The target is the reductase component of 3-hydroxy-9,10-secoandrosta-1,3,5(10)-triene-9,17-dione monooxygenase.

Target sequence: MSELDSDVAGILDEHRFRRALGNFATGVSVVTAETDGVPVGMTIQSFCSLSLDPPLVLICPGRASRSWPAIERSGVLSINVLAEGQDWLARQFARSGTDKYAGVSWRPAPYGGAPILAGSLAWIDAEVDSIVPGGDHLLVTCRVRAVGARNDLDPLVFFRSDFVRARSA

Starting minibinder: SDMSEAEIRAYAADIGPGAPFLKKEELEEQLEELRKHIEAHARRTGMSSEEAEELIDELTRYVYSRSGY

Predicted starting complex, target first:
Amino acid sequence: MSELDSDVAGILDEHRFRRALGNFATGVSVVTAETDGVPVGMTIQSFCSLSLDPPLVLICPGRASRSWPAIERSGVLSINVLAEGQDWLARQFARSGTDKYAGVSWRPAPYGGAPILAGSLAWIDAEVDSIVPGGDHLLVTCRVRAVGARNDLDPLVFFRSDFVRARSA
Amino acid sequence: SDMSEAEIRAYAADIGPGAPFLKKEELEEQLEELRKHIEAHARRTGMSSEEAEELIDELTRYVYSRSGY
Repeated sequence: MSELDSDVAGILDEHRFRRALGNFATGVSVVTAETDGVPVGMTIQSFCSLSLDPPLVLICPGRASRSWPAIERSGVLSINVLAEGQDWLARQFARSGTDKYAGVSWRPAPYGGAPILAGSLAWIDAEVDSIVPGGDHLLVTCRVRAVGARNDLDPLVFFRSDFVRARSA
Repeated sequence: SDMSEAEIRAYAADIGPGAPFLKKEELEEQLEELRKHIEAHARRTGMSSEEAEELIDELTRYVYSRSGY
């Protein structure tokens, strides 16, 4: 019997916790900014809608991220909702110490100027609103100033530690 | 340039948030770069090979704990 398959309710080890949480499928996003003339970014799974009035979204970057301080200094950011086939982009922006923008086409967002990555299913052009601690992550609300979306692509989905199709091929 | 031990620890910690999204071979490449930073630090500061090995092991365990592996 694997330790990952427990019949016991209660306090959990880290592997059991991760396994349980992985059953909540999500989209995948890349949060971008331009700080001191340099484009920066990081892959984030923890995104959700928050409020219509005022228009707010939530992202939860890891506290240990070295990319987030640069994004925060900009004060404006784009949230790029990735499409099916963009798993390579999600992985590229998840790596540390590399040129995350190598081979990446992008354009500036209409309000904040932060990179909108080519091929994105949707994008959210926003300002950092508030930042609150959330254990080993931050809870960052963002005031939305502009959005765009397209209807001709399927989403990139993350499920059980893997990139999956929203629909069968 | 060479990193201090504190910068190495921050570098390793930064690998953590992205680790769930990486293929195993990509994660191993990140760990190899981490090892290079530790080895350069050890050469520059005279850190013993035992201390360097312990640091590599500690930070590798941390990174794997944040991965899907």

All structures and shifts in binding described here are computed predictions, not laboratory observations.

The first candidate is Phe21Val, in helix 1, where the binder's ring rests against target Thr43, Gln45, Ala94, Phe158 and Phe163. Placed in the parent sequence (the best design so far), it leaves predicted binding about where it was and is not kept. Valine retains both target phenylalanines and trades the other partners for Arg91. That hydrophobic contact may suffice, though contacts also shift elsewhere.

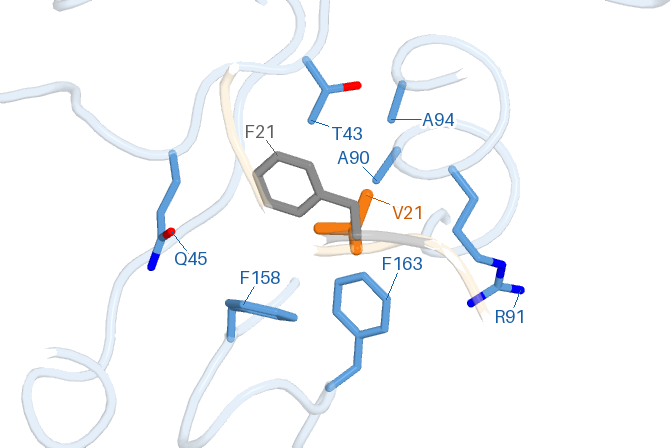
Phe21Val, with the old side chain gray, the new one orange, and target residues including Phe158 and Phe163 blue. Throughout, dashed lines are the polar contacts of just the one model drawn; the text goes by what most predictions agree on, which may be fewer bonds.

Glu26Asp shortens a helix 2 residue that forms a salt bridge with target Arg91 and lies against Arg95. This variant is predicted to bind more loosely. Aspartate pairs with Arg95 and lets go of Arg91, suggesting that reach matters along with charge.

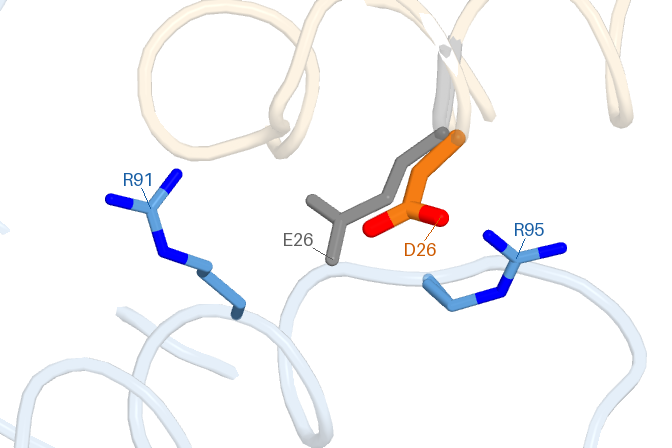
Glu26Asp beside target Arg91 and Arg95.

Pro20Lys replaces a helix 1 proline that grazes target Phe158 and Ser161. Predicted binding rises, and this becomes the parent sequence. Lysine hydrogen-bonds to target Gln45 and lies against it and Phe158, while binder Leu22 gains target Arg95. A long carbon chain with a polar tip probably suits this mixed surface.

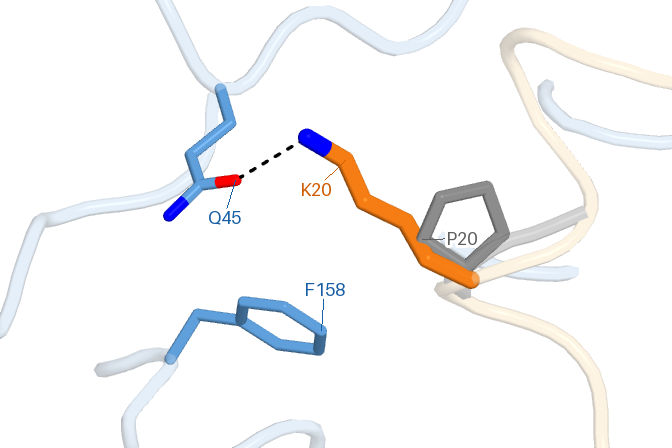
Pro20Lys beside target Gln45 and Phe158.

Lys20Phe puts a ring at that same contact with target Gln45 and Phe158. It shifts predicted binding very unfavorably. Phenylalanine keeps only Phe158, and binder Leu22 loses target Ala94. Aromatic packing apparently cannot repay these losses.

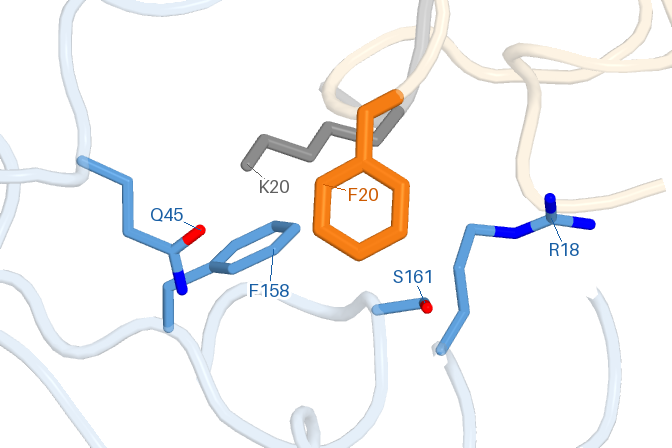
Lys20Phe with target Arg18, Gln45, Phe158 and Ser161.

Ser67Tyr enlarges a residue in the binder's tail that brushes target Arg18. With it, the binder is expected to hold the target more loosely. Tyrosine finds no stable partner. Binder Gly68 and Tyr69 pick up target Ser161 and Arg18, respectively, but binder Leu22 loses target Ala94 and Arg95, which may outweigh those gains.

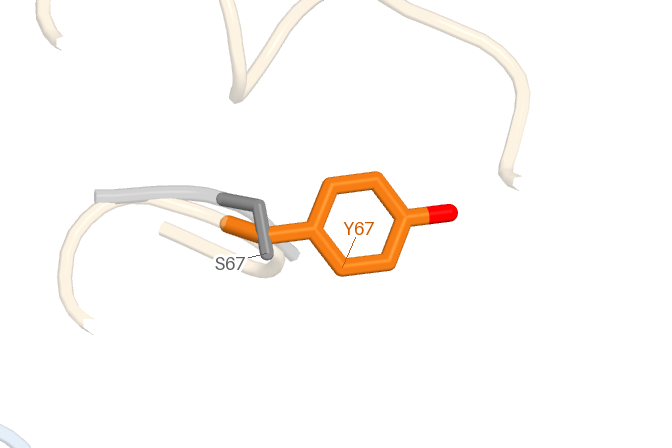
Ser67Tyr, with no target residue near enough to draw.

Ala13Gln + Leu22Ser + Glu26Lys alters a light helix 1 contact with target Ala64, a loop leucine lying against target Arg91, Ala94 and Arg95, and the salt bridge to Arg91. Predicted binding drops sharply, and the binder cannot be placed reliably. Lost leucine packing and a positive charge facing arginines are both plausible causes, but they cannot be separated here.

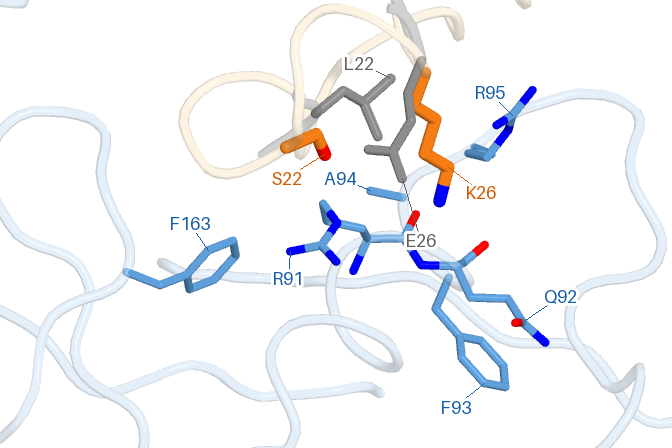
Leu22Ser + Glu26Lys, overlaid on the parent's pose, near target Arg91, Ala94 and Arg95.

Glu26Ile swaps the acidic partner of target Arg91 for a branched hydrocarbon. In the parent sequence, it moves modelled binding strongly for the worse. Isoleucine rests on target Arg95, and the backbone of binder Phe21 hydrogen-bonds to Arg91, but neither seems to replace the salt bridge.

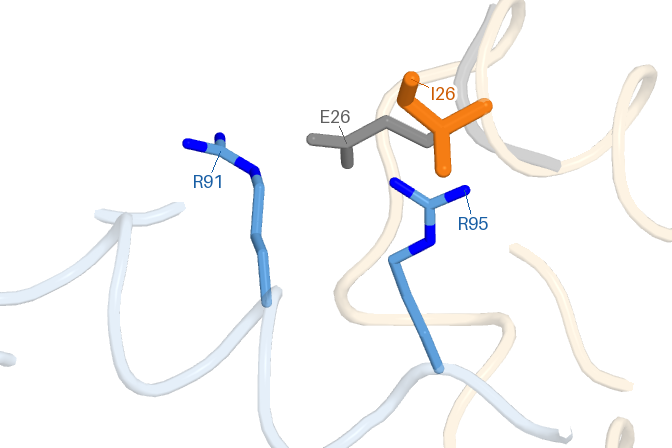
Glu26Ile beside target Arg91 and Arg95.

Phe21His changes the ring seated among target Thr43, Gln45, Ala94, Phe158 and Phe163. The resulting binder is predicted to bind far more loosely, with no dependable placement. Since valine is tolerated, histidine's polarity is a likelier problem than its smaller size.

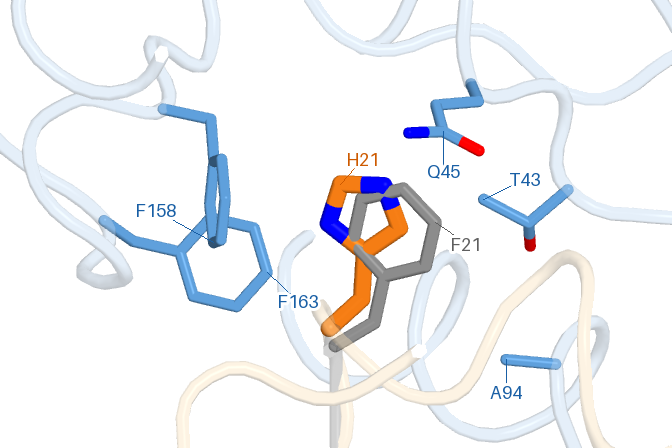
Phe21His among target Thr43, Gln45, Ala94, Phe158 and Phe163.

Gln30Asn trims a helix 2 residue that lies against target Arg95 and Ser96 and hydrogen-bonds to the latter's backbone. Computed binding falls steeply. Asparagine only skims Ser96, and the backbone of binder Asp14 loses its bond to that serine. The shorter neutral amide seems to surrender these contacts with nothing in exchange.

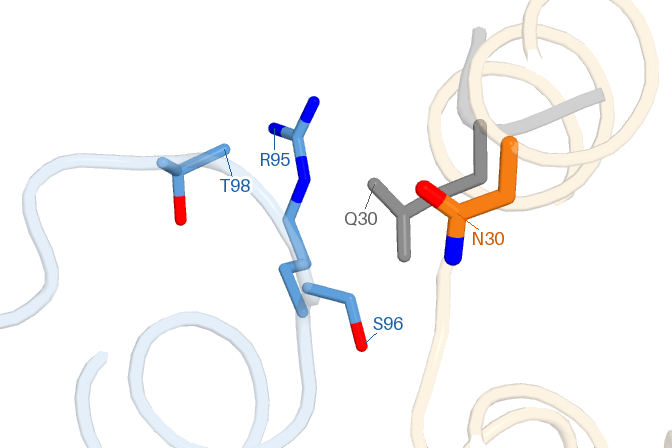
Gln30Asn near target Arg95, Ser96 and Thr98.

Ile56Met changes a helix 3 residue with no lasting target contact. It leaves predicted binding essentially unchanged and is not carried forward. Methionine also stays off the target, which probably explains the indifference.

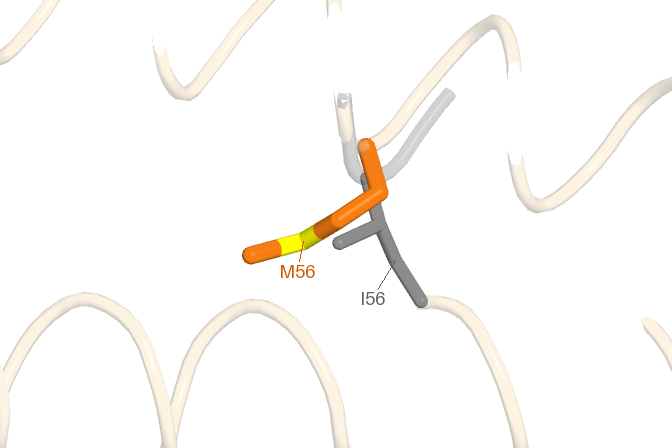
Ile56Met, with no target residue within drawing range.

Ala13Glu + Lys23Ser + Gln30Lys replaces the alanine near target Ala64, a loop lysine against the like-charged target Arg91, and the glutamine bonded to target Ser96. This variant is expected to bind much more weakly, and no trustworthy bound arrangement emerges. Target Arg95 may repel the new Lys30, although the other changes could contribute.

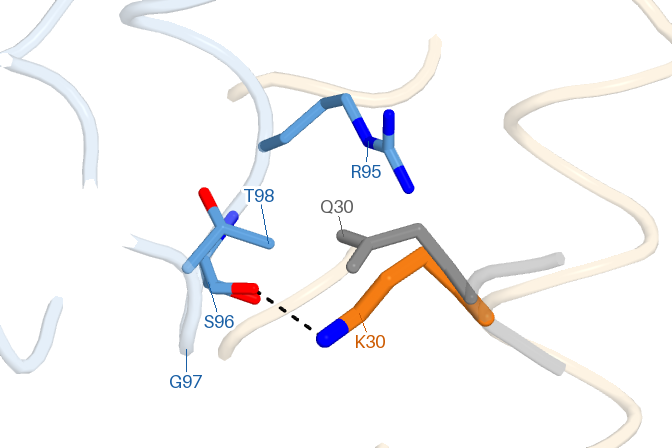
Gln30Lys near target Arg95, Ser96, Gly97 and Thr98.

Ala10Gly + Arg66Lys + Ser67Thr involves binder Arg66, in helix 3, which forms a salt bridge with target Glu14 near target Arg18. Binder Ala10 and Ser67 graze target Arg66 and Arg18, respectively. Predicted binding drops. The light contacts persist, but lysine loses the bridge while staying near Arg18's positive charge, and binder Leu22 loses target Ala94. Either loss could matter, as could glycine's tendency to loosen a helix.

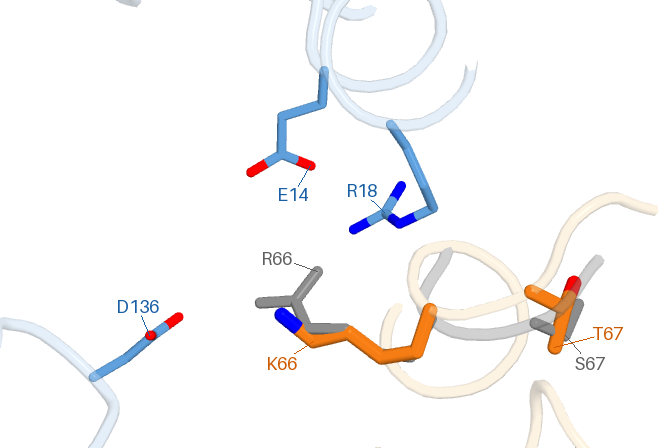
Arg66Lys + Ser67Thr near target Glu14, Arg18 and Asp136.

Pro17Ala + Lys20Pro + Gln30Asp changes a helix 1 proline skimming target Gly62, the lysine bonded to target Gln45, and the glutamine against target Arg95 and Ser96. Together they shift predicted binding favorably, and all three enter the parent sequence. Asp30 keeps the bond to the Ser96 backbone and adds a salt bridge with Arg95, while binder Tyr11 gains target Arg66 and Ser96. Ala17 has no steady partner, and Pro20 gives up Gln45. Charge could explain why aspartate fares differently from the similarly sized asparagine, but no candidate isolates it.

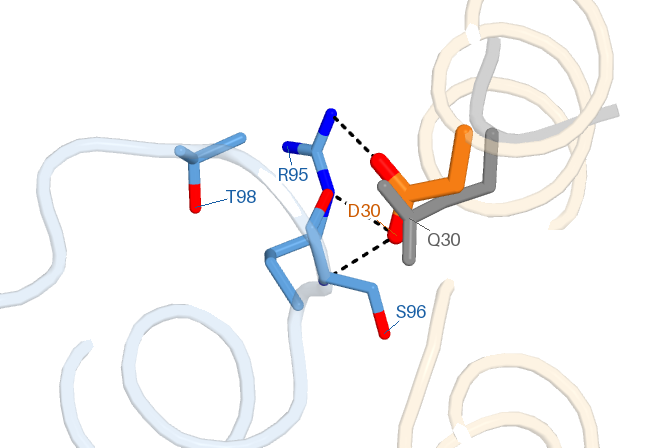
Gln30Asp near target Arg95, Ser96 and Thr98.

Ala10Met + Asp14Tyr + Arg66Met replaces an alanine brushing target Ala64 and Arg66, a helix 1 aspartate hydrogen-bonded to target Ser96 and the target Arg66 backbone, and the partner of target Glu14. The binder is now predicted to bind far more loosely. Tyr14 lies along target Ala64, Ser65 and Arg66 without those bonds, Met66 merely grazes target Arg18, and Met10 finds no partner. Losing polar anchors at separate sites is a likely cause.

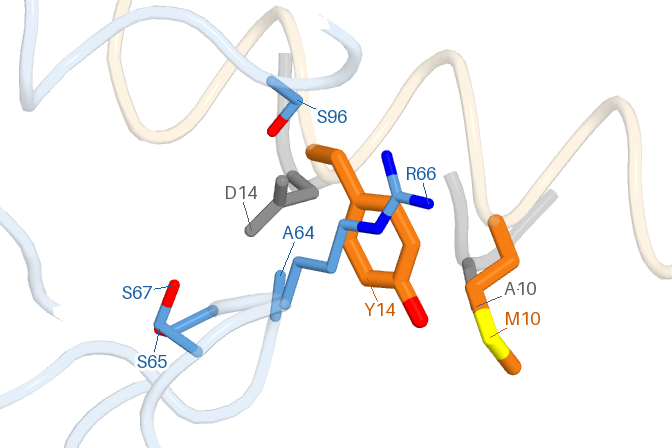
Asp14Tyr + Ala10Met with target Ala64, Ser65, Arg66 and Ser96.

Ala13Phe enlarges the helix 1 residue that just reaches target Ala64. Modelled binding declines. The ring makes fuller contact with Ala64, so the contacts do not explain the result.

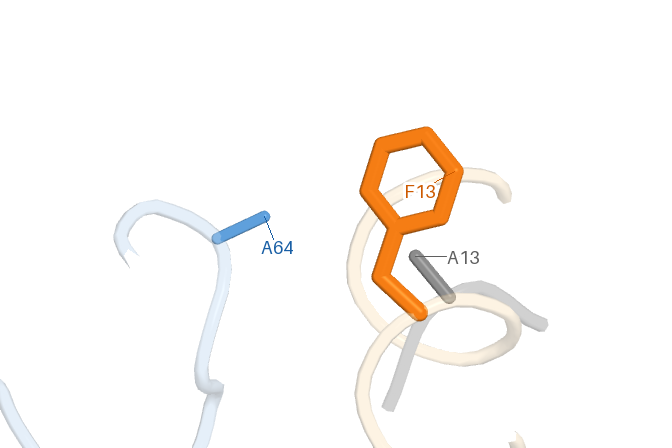
Ala13Phe beside target Ala64.

Met3Asp + Ala13Val + Phe21Leu alters faint contacts with target Arg66 and Ala64, along with the ring against target Phe158 and Phe163. The combination shifts predicted binding very unfavorably. Asp3, near the binder's N-terminus, has no stable contact, Val13 rests on Ala64, and Leu21 keeps the ring's partners except target Gln45. Binder Asp14, Leu22 and Glu26 each lose an interaction, suggesting a wider disturbance that cannot be assigned to one change.

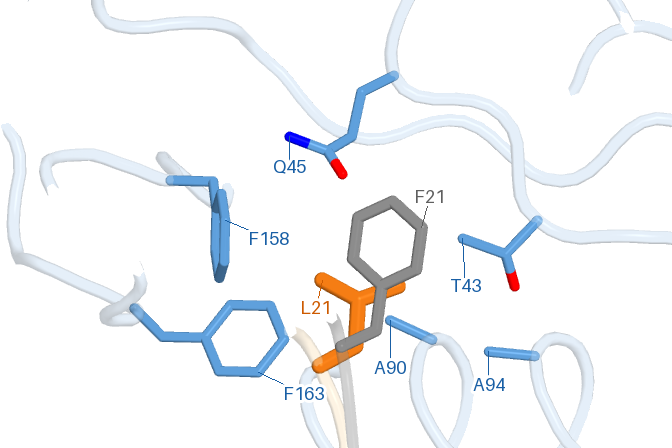
Phe21Leu among target Thr43, Gln45, Ala94, Phe158 and Phe163.

Gly18Gln adds a side chain where helix 1 brushes target Ala94. The variant is expected to bind about as before and is set aside. Glutamine lies against Ala94 and hydrogen-bonds to the target Thr43 backbone, but binder Asp14 loses its bond to target Ser96, perhaps cancelling the gain.

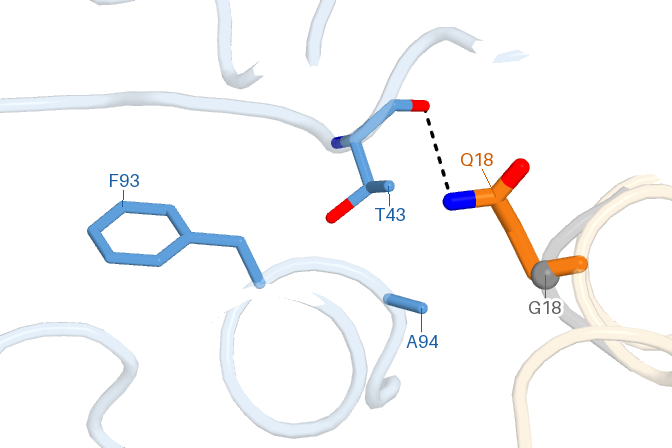
Gly18Gln near target Thr43, Phe93 and Ala94.

Ala17Glu lengthens a helix 1 residue that has no steady hold on the target. Predicted binding rises, and the change joins the parent sequence. Glutamate reaches target Gly62 and Ala64, while the backbones of binder Ile15 and Ser65 hydrogen-bond to target Ser96 and Arg18, respectively. With no new salt bridge, the benefit probably comes from closer seating.

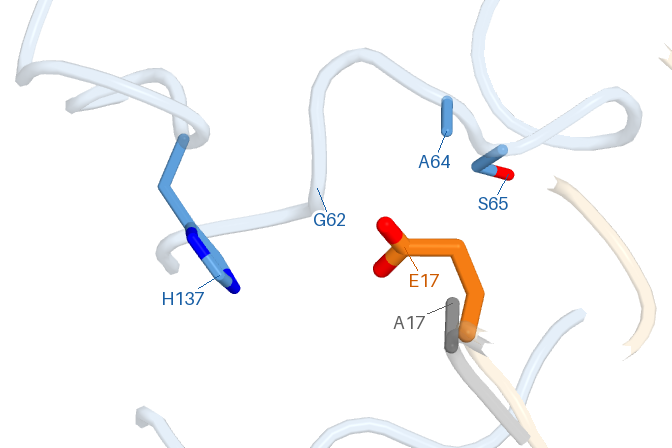
Ala17Glu near target Gly62, Ala64, Ser65 and His137.

Lys23Thr removes the loop's positive charge beside target Arg91. It leaves predicted binding roughly level, so lysine stays. Threonine still lies against Arg91, suggesting that the repulsion costs little.

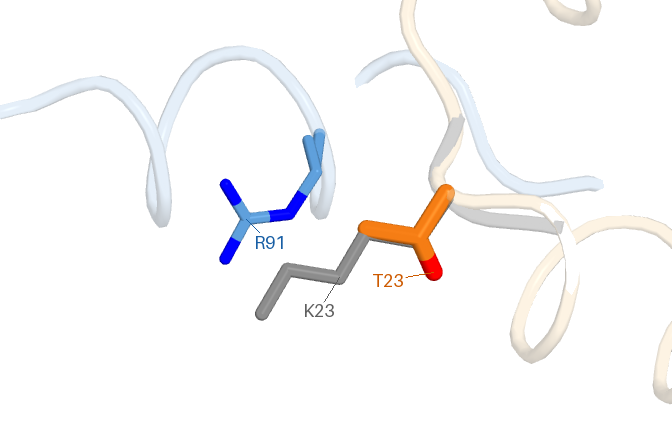
Lys23Thr beside target Arg91.

The best design overall is the parent sequence established by Ala17Glu. Because position 20 has returned to proline, it differs from the start only by Pro17Glu + Gln30Asp. Its predicted binding is far better than the starting design's, and its interface is modelled with confidence.

Final sequence: SDMSEAEIRAYAADIGEGAPFLKKEELEEDLEELRKHIEAHARRTGMSSEEAEELIDELTRYVYSRSGY

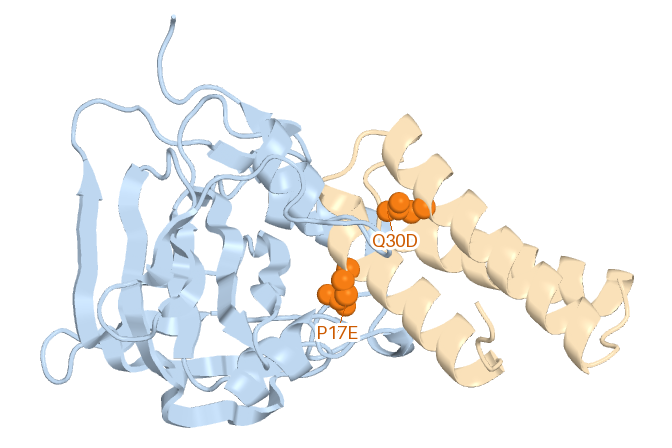
The final complex, with the target pale blue, the binder pale orange, and side chains that differ from the start as orange spheres.

The predictions favor a binder with a hydrophobic anchor flanked by acidic side chains. Binder position 21 needs a nonpolar group against target Phe158 and Phe163, with phenylalanine or valine serving, while binder Leu22 covers target Arg91, Ala94 and Arg95. Binder Glu26, Glu29 and Asp30 suit that arginine-rich stretch: in the final model, Glu26 lies against both arginines and the other two form salt bridges with Arg95. On helix 1, the favored design uses Asp14 to hydrogen-bond to target Arg66 and Ser96, and Glu17 to reach target Gly62 and Ala64. On helix 3, it keeps binder Arg66 paired with target Glu14. Support for binder Asp14, Leu22, Asp30 and Arg66 comes from contacts and combined changes, and support for Glu29 from contacts alone.

The predictions argue against histidine at binder position 21, a shorter or nonpolar residue at 26, asparagine at 30, and the aromatic rings tried at 13, 20 and 67. Lysine at 26 or 30, facing the target's arginines, is probably best avoided too.